# Fitting a minibinder to an Actinomycetes dehydrogenase-like protein

A tryptophan sits in a loop of our target, offering a broad aromatic face between nearby glutamates. The target is an NADP-dependent 3-hydroxyisobutyrate dehydrogenase-like protein from Actinomycetes, possibly a single domain of it, and the binder is a 91-residue miniprotein. Nothing here has been tested at the bench: every structure and every effect on binding is a model's prediction.

Target sequence: MVGGDDRTYARVEPILRVLGKPTHIGANGQGLALKLAINISLAVQMLALSEGLLLADRSGVDRKLALQVMTESAIGSPMLKARAPLVLQLPDEAWFEIRLMQKDVDLALDLGRSLGVPLPSTISADEVLAVARTLGFARRDIAAFFAVLDQLTSDR

Starting binder sequence: MKKYDPEVVSRLLERAEELLERIYSGPVSEEELEEIVEEIEELIEEFAENFPNGGYLEDMAEAYGLDDPGYTAFALNEMINYLEQKLEDSQ

Predicted complex (target, then binder):
Amino acid sequence: MVGGDDRTYARVEPILRVLGKPTHIGANGQGLALKLAINISLAVQMLALSEGLLLADRSGVDRKLALQVMTESAIGSPMLKARAPLVLQLPDEAWFEIRLMQKDVDLALDLGRSLGVPLPSTISADEVLAVARTLGFARRDIAAFFAVLDQLTSDR
Amino acid sequence: MKKYDPEVVSRLLERAEELLERIYSGPVSEEELEEIVEEIEELIEEFAENFPNGGYLEDMAEAYGLDDPGYTAFALNEMINYLEQKLEDSQ
């Protein structure tokens, strides 16, 4: 079944795991794949928070209130709650720079292509990361998605 | 003042990457899990002494517990992300 063709093994490995025979999964690349899965979820969640916050802000909702509701309600997460303070006051030293998130997003998109896993929200996040770099945010924290979207809106 | 030392950054990065790989390489015994949790705790403490985002990891450890798989994977990933950027900045 698996001999040395990683592409073939990757195709059948989920099925083998259901059958209780995952022998290749723990040898190589598992830590990287999980890191990429976590980071694309992080990027998409931060972008979604930023879009919703800007929408609420431009509709007249107080920014601080909107952010609190979104991060502390059932649609929030421990990650979003912990990073919420950074959205309205970007740190001088980034916890996770936009350029480094874009590197991981690109790797995740490559992995998704090789495995046949569609990543539509990740593609959207990649586009915003590219715009953020063009606007000079490359070394700012990924919490800067809000500021990026706000600047794009204000330029109109 | 906490300034990054390339040797400290490199050492902590290697430890975090090794722990992440141990967690994802396969099943671990209860004894090995206890060892991993102790090493993660030590790593988080040293990270928090040197870097500005360490307090948030300590707060999450208190909220979720050091043996929570979701927390440990997240915490190691956060440290790796930060340490990689510091190592790149040192050049």

The tryptophan is the target's Trp95, and helices beside its loop present both nonpolar and polar side chains. The binder meets this surface mainly with helices 3 and 4. Each candidate carries substitutions in the binder and is compared with the working design, the best one so far.

## 1. E78V/E88R

The predicted effect of E78V/E88R on affinity is detrimental. In helix 4, the binder's Glu78 and Glu88 form salt bridges with the target's Arg83 and Arg99, respectively. Valine removes one charge and arginine reverses the other, and no reliable pose emerges. Either change could be responsible, and we keep the starting design.

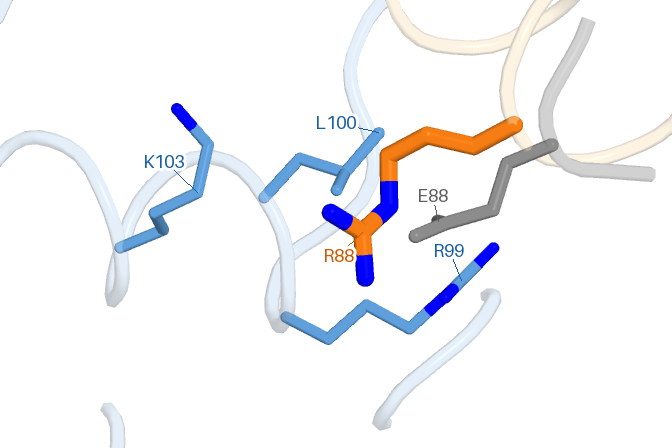
E88R near the target's Arg99, Leu100 and Lys103, with the old side chain gray, the new one orange and target residues blue. These views use one predicted model apiece and draw its polar contacts as dashes; only those that persist from model to model count as bonds in the text.

## 2. F51D/Y56H

The F51D/Y56H variant is predicted to bind far more strongly than the working design. Loop position 51 has no steady target contact before or after. In helix 3, Tyr56 rests against the target's Ala82 and Trp95, whereas the smaller His56 touches Glu93 and Trp95 and hydrogen-bonds to the Glu93 backbone.

The pose shifts too. The binder's Met60 reaches Trp95 as Asn53 leaves it, and Tyr64 gains the target's Met79 and Ala82. This reseating may explain the gain, though we cannot credit either substitution alone. Both are carried forward.

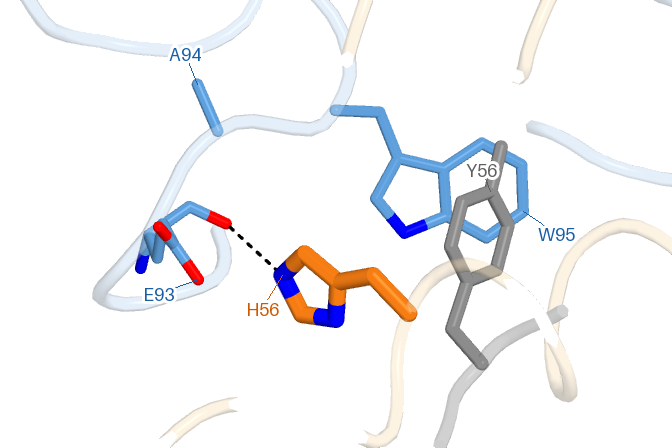
Y56H beside the target's Glu93, Ala94 and Trp95, with the old binder laid onto the new pose.

## 3. Y24K/A63K

Compared with the working design, Y24K/A63K produces much looser predicted binding. The binder's Tyr24, in helix 1, lies against the target's Leu34, and Ala63, in helix 3, against Ala82. Charged lysines plausibly suit neither nonpolar spot, but the model finds no trustworthy pose to examine. We discard the pair.

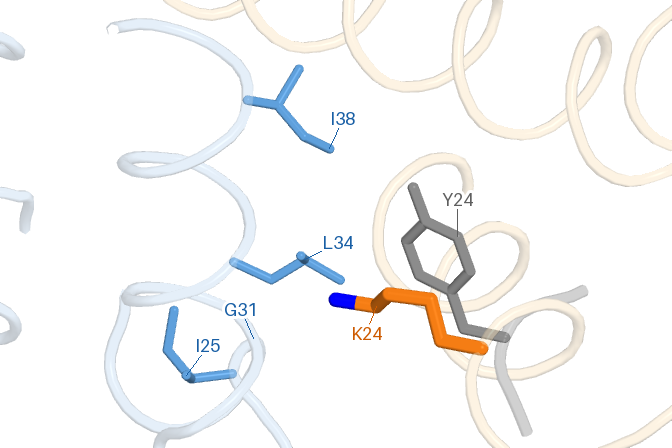
Y24K near the target's Ile25, Leu34 and Ile38.

## 4. N81R

The complex with the N81R variant is expected to hold much less tightly. In helix 4, Asn81 hydrogen-bonds to the target's Asn39 and touches Phe96. Arginine retains Phe96 and forms a salt bridge with Asp104, but gives up the hydrogen bond and brings positive charge near Lys35.

Elsewhere, the binder's Phe74 gains Leu42, while His56 loses Trp95 and its backbone hydrogen bond. The new salt bridge apparently cannot repay these losses, so Asn81 stays.

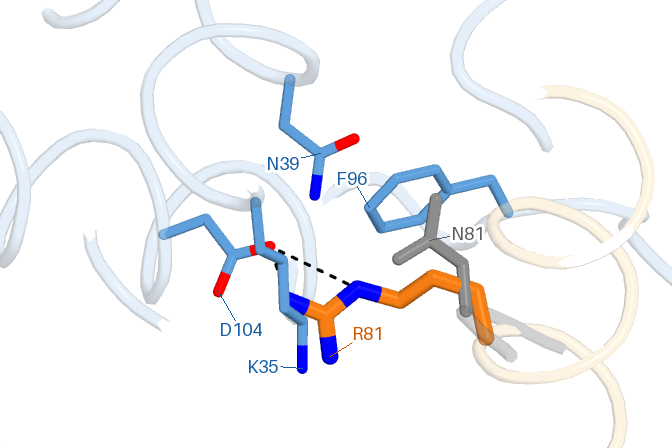
N81R among the target's Lys35, Asn39, Phe96 and Asp104.

## 5. Y64W

For Y64W, the computed effect on affinity is strongly detrimental. The binder's Tyr64, in helix 3, covers the target's Pro78, Met79 and Ala82. Tryptophan lets go of Pro78, although contacts appear elsewhere with Glu93, Ile25 and Ile38. Its larger ring system may fit this patch poorly, and we retain tyrosine.

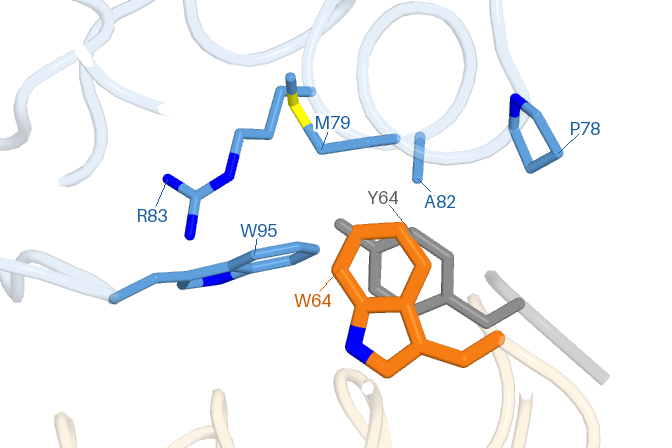
Y64W beside the target's Pro78, Met79 and Ala82.

## 6. E78F

The E78F variant is predicted to show much weaker binding. Phenylalanine cannot replace the salt bridge from the binder's Glu78 to the target's Arg83, and no convincing pose is found. This time position 78 changes alone, which suggests that its negative charge matters. Glutamate remains.

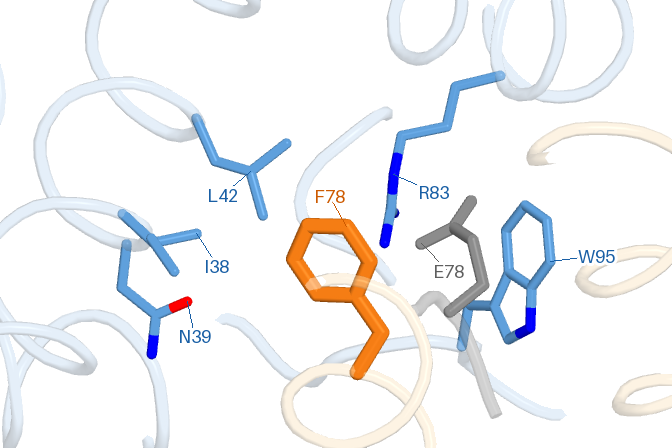
E78F near the target's Leu42, Arg83 and Trp95.

## 7. Y82H/Q85F

Y82H/Q85F yields far looser modelled binding than the working design. In helix 4, Tyr82 hydrogen-bonds to the target's Glu93 and lies against it and Trp95. Gln85 hydrogen-bonds to the backbone of Ala94 and Glu97 and touches Glu97 and Leu100.

Histidine has less reach than tyrosine, while phenylalanine adds bulk and has no polar group. With the pose now uncertain, we cannot separate their effects, and neither is kept.

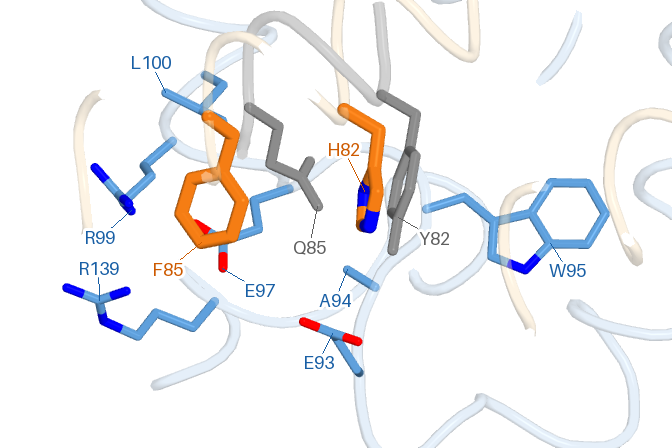
Y82H/Q85F beside the target's Glu93, Trp95, Glu97 and Leu100.

## 8. H56V

The H56V complex is predicted to hold more tightly than that of the working design. Valine still touches the target's Glu93, but gives up histidine's backbone hydrogen bond and its contact with Trp95. The contacts do not explain the gain; perhaps a compact side chain is simply easier to accommodate here. Val56 joins the working design.

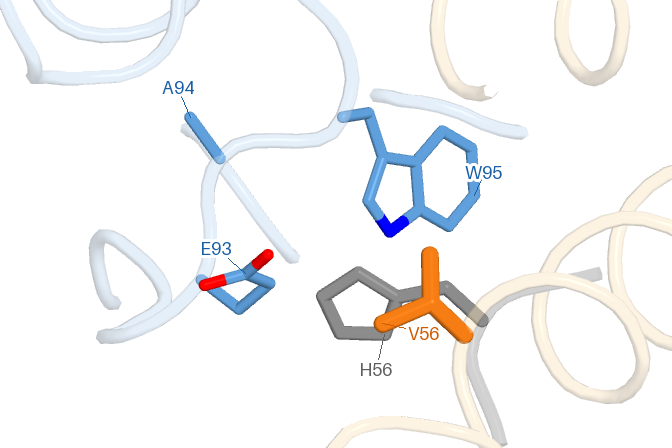
H56V next to the target's Glu93, Ala94 and Trp95.

## 9. E18F

No effect on affinity is expected from E18F. Neither glutamate nor phenylalanine at this helix 1 position touches the target consistently, and a nonpolar ring has little to offer without a partner. The working design stands.

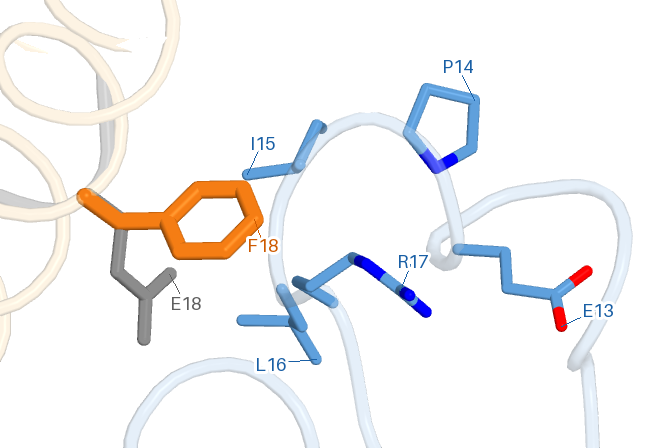
E18F with the target's Glu13 through Arg17, the old binder laid onto the new pose.

## 10. E21A

The E21A variant is expected to bind on par with the working design. The binder's Glu21, in helix 1, touches and hydrogen-bonds to the target's His24, while alanine makes no steady contact. That bond seems to be worth little, perhaps because water can replace it. We leave Glu21 in place.

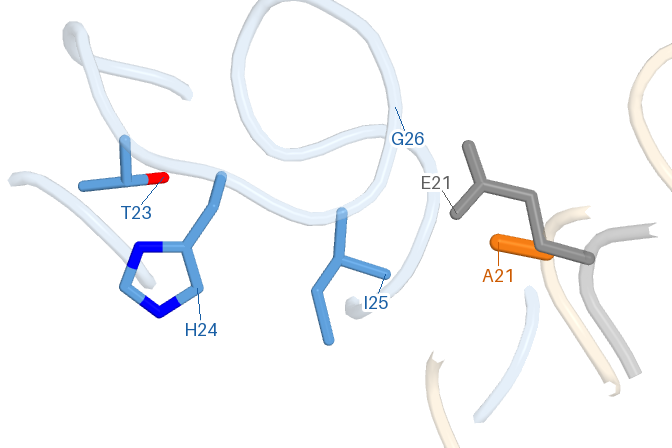
E21A near the target's Thr23, His24 and Ile25.

## 11. E21D

E21D produces roughly equivalent predicted binding. Aspartate preserves the charge on a shorter side chain, loses the target's His24 and only grazes Ile25. Together with alanine, it suggests that position 21 is peripheral. The working design is unchanged.

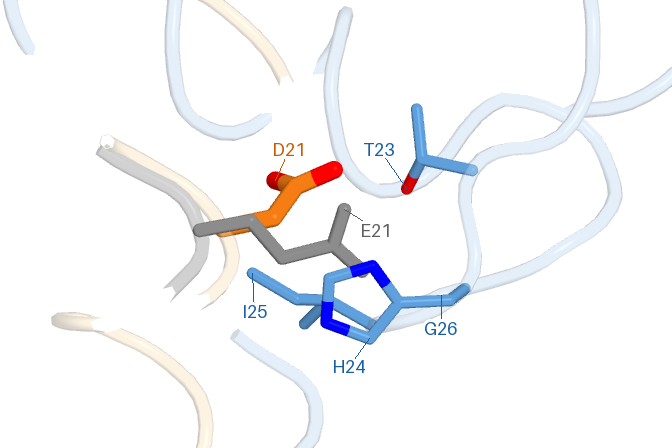
E21D near the target's His24 and Ile25.

## 12. F74M/E78Y

The complex with F74M/E78Y is computed to be much less tight. In helix 4, Phe74 contacts the target's Ile38, Leu42 and Met79, whereas methionine finds no steady partner. Tyr78 trades the Arg83 salt bridge for packing against Leu42, Trp95 and Phe96.

Elsewhere, the binder's Glu88 pairs with Arg99, but Val56 loses Glu93 and Tyr64 loses Pro78. The result fits a need for glutamate at 78, although methionine may contribute. Both substitutions are dropped.

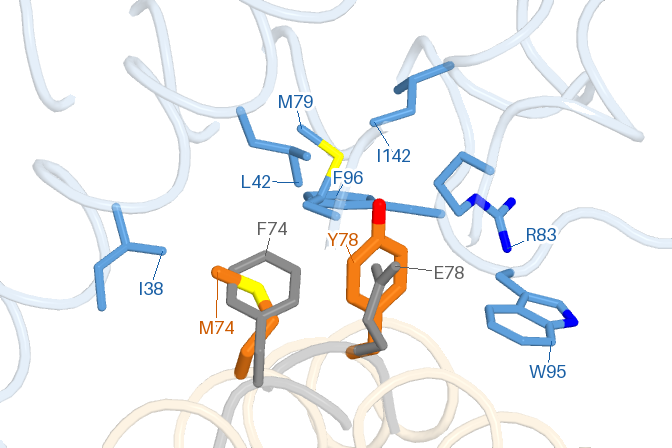
F74M/E78Y among the target's Ile38, Leu42, Met79, Arg83, Trp95 and Phe96.

## 13. N81I

The predicted effect of N81I on affinity is strongly detrimental. Isoleucine maintains contact with the target's Phe96 but cannot hydrogen-bond to Asn39. The binder's Tyr64 also moves from Pro78 to Arg83 and Trp95, and Glu88 switches from Lys103 to Arg99. Arginine and isoleucine differ greatly yet both lose the Asn39 bond, making it the likely common cause. We keep Asn81.

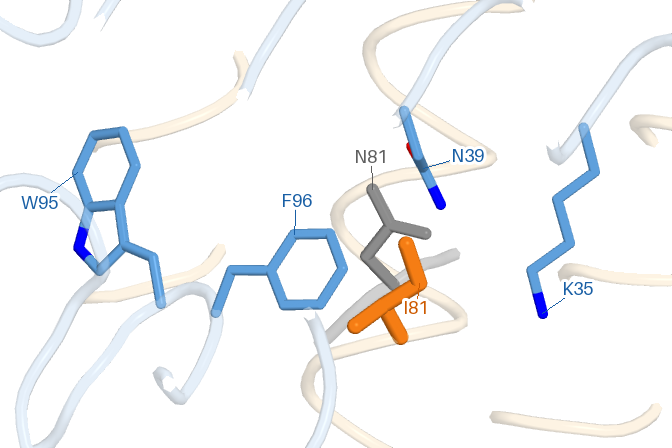
N81I beside the target's Asn39 and Phe96.

## 14. Y71W

The Y71W variant is expected to show weaker binding. Either ring at this helix 4 position rests on the target's Pro78, so the contacts leave the decline unexplained. The extra bulk finds no new partner, and Tyr71 stays.

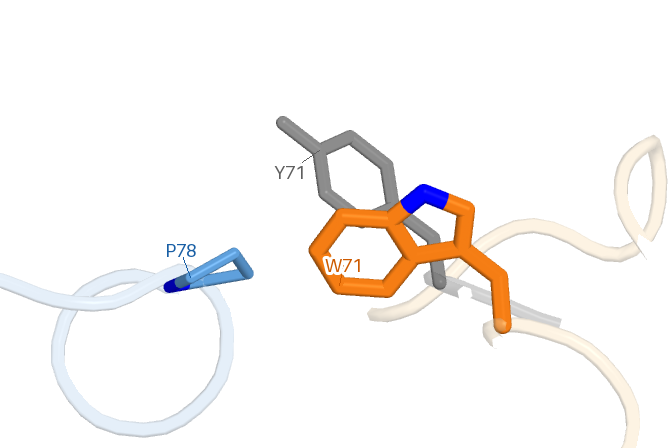
Y71W against the target's Pro78.

## 15. Q85N

Q85N gives looser modelled binding than the working design. The shorter amide still touches the target's Glu97 and Leu100, but hydrogen-bonds to Glu97 and Arg99 in place of glutamine's bonds to the Ala94 and Glu97 backbone. The binder's Tyr64 also loses Pro78. The new bonds may pull the binder into a less favorable position, and we decline the substitution.

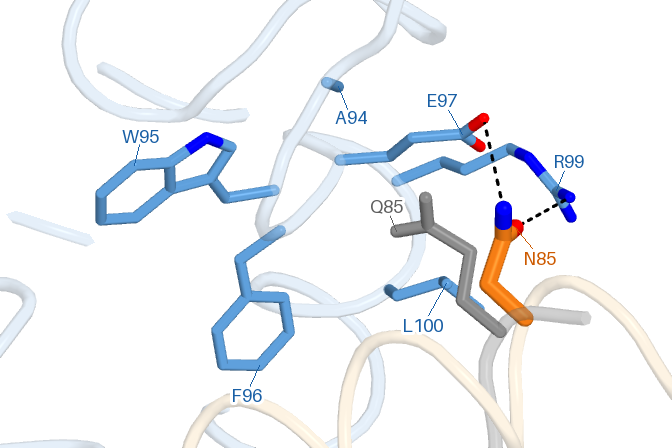
Q85N beside the target's Ala94, Glu97, Arg99 and Leu100.

## 16. F74Q/Q85G

The complex with F74Q/Q85G is expected to hold more tightly. Gln74 only brushes the target's Ile38, Leu42 and Met79, where phenylalanine packed. Gly85 gives up glutamine's backbone hydrogen bonds and just skims Leu100.

These thinner contacts do not account for the gain, particularly as glycine usually destabilizes a helix. Removing bulk might let helix 4 settle better, but neither substitution is tested alone. Both enter the working design.

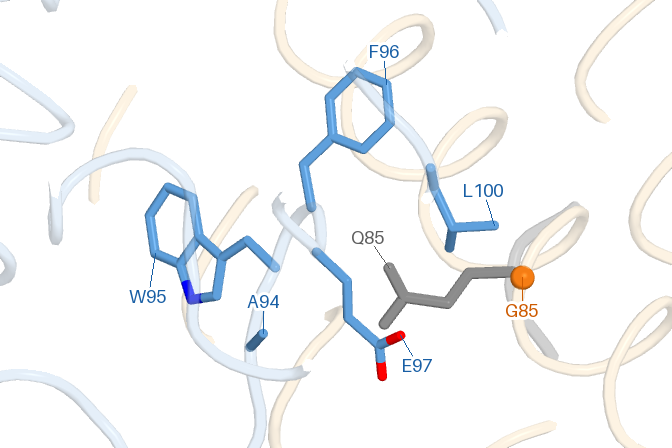
Q85G near the target's Ala94, Glu97 and Leu100.

## 17. Y64W/N81V

For Y64W/N81V, the expected effect on affinity is strongly detrimental. Trp64 retains the target's Pro78, Met79 and Ala82 this time. Val81 touches Phe96 and Leu100 but lacks the hydrogen bond to Asn39.

The binder's Glu88 gains Arg99, while Asn53 loses its bond to Glu93, Ala63 leaves Ala82 and Tyr82 leaves Trp95. Earlier candidates cast doubt on both substitutions, so we blame neither alone and keep neither.

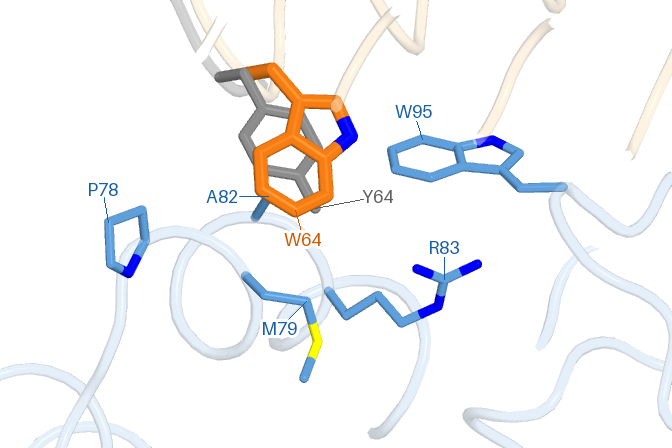
Y64W beside the target's Pro78, Met79 and Ala82.

## 18. Y24K/M60F

The Y24K/M60F variant is predicted to bind far more weakly. The binder's Tyr24 spans the target's Leu34 and Ile38, while lysine reaches only Leu34. In helix 3, phenylalanine rests on Trp95 as Met60 does. Y24K also appears in candidate 3 and is therefore a suspect, but the rigid ring at 60 could be costly too. The pair is set aside.

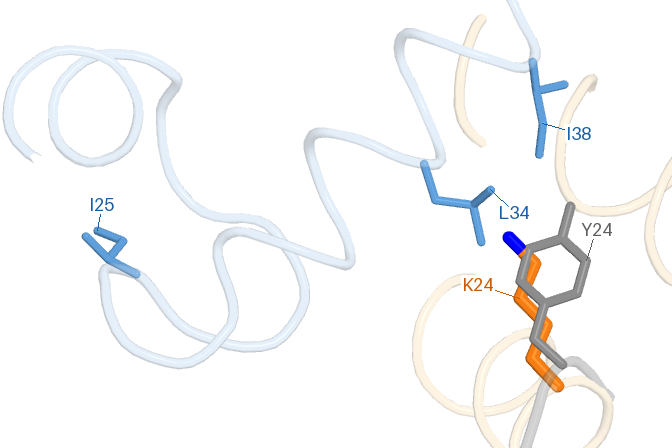
Y24K near the target's Ile25, Leu34 and Ile38.

## The resulting design

Candidate 16 is the best overall, carrying F51D/Y56V/F74Q/Q85G relative to the start. Its interface is modelled with confidence, and its predicted binding is far stronger than the starting design's.

Final binder sequence: MKKYDPEVVSRLLERAEELLERIYSGPVSEEELEEIVEEIEELIEEFAENDPNGGVLEDMAEAYGLDDPGYTAQALNEMINYLEGKLEDSQ

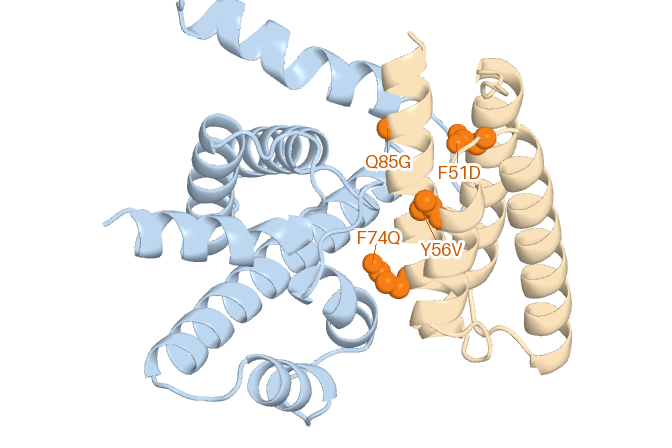
The whole final complex, with the target pale blue, the binder pale orange and side chains that differ from the start as orange spheres.

## What this target wants from a binder

The predictions favor a polar center on helix 4, with a short amide at 81 to hydrogen-bond to the target's Asn39 and glutamate at 78 to pair with Arg83. The binder's Asn77 also bonds to Asn39. Charged residues line this center: the binder's Glu84 meets Lys35, Lys86 meets Glu93, Glu88 meets Lys103, and Asp89 meets Arg99 and Arg139, despite lying near Glu97. These flanking pairs are not tested individually.

Around them, the favored design uses moderately sized packing groups. The binder's Tyr64 covers the target's Pro78, Met79 and Ala82, Tyr71 adds to Pro78, and Tyr24 covers Leu34 and Ile38. The target's Trp95 is met by Met60, Ala63 and Tyr82, with Tyr82 and Asn53 also hydrogen-bonding to Glu93. Compact valine is preferred at 56, and glutamine at 74 with glycine at 85 is favored as a pair. Positions 18 and 21 appear tolerant.

The predictions argue against nonpolar or aromatic replacements for Glu78, arginine or nonpolar residues at 81, tryptophan at 64 or 71, asparagine at 85 and, less certainly, lysine at 24. On this surface, they favor preserving the central polar partners over adding bulk to gain contacts.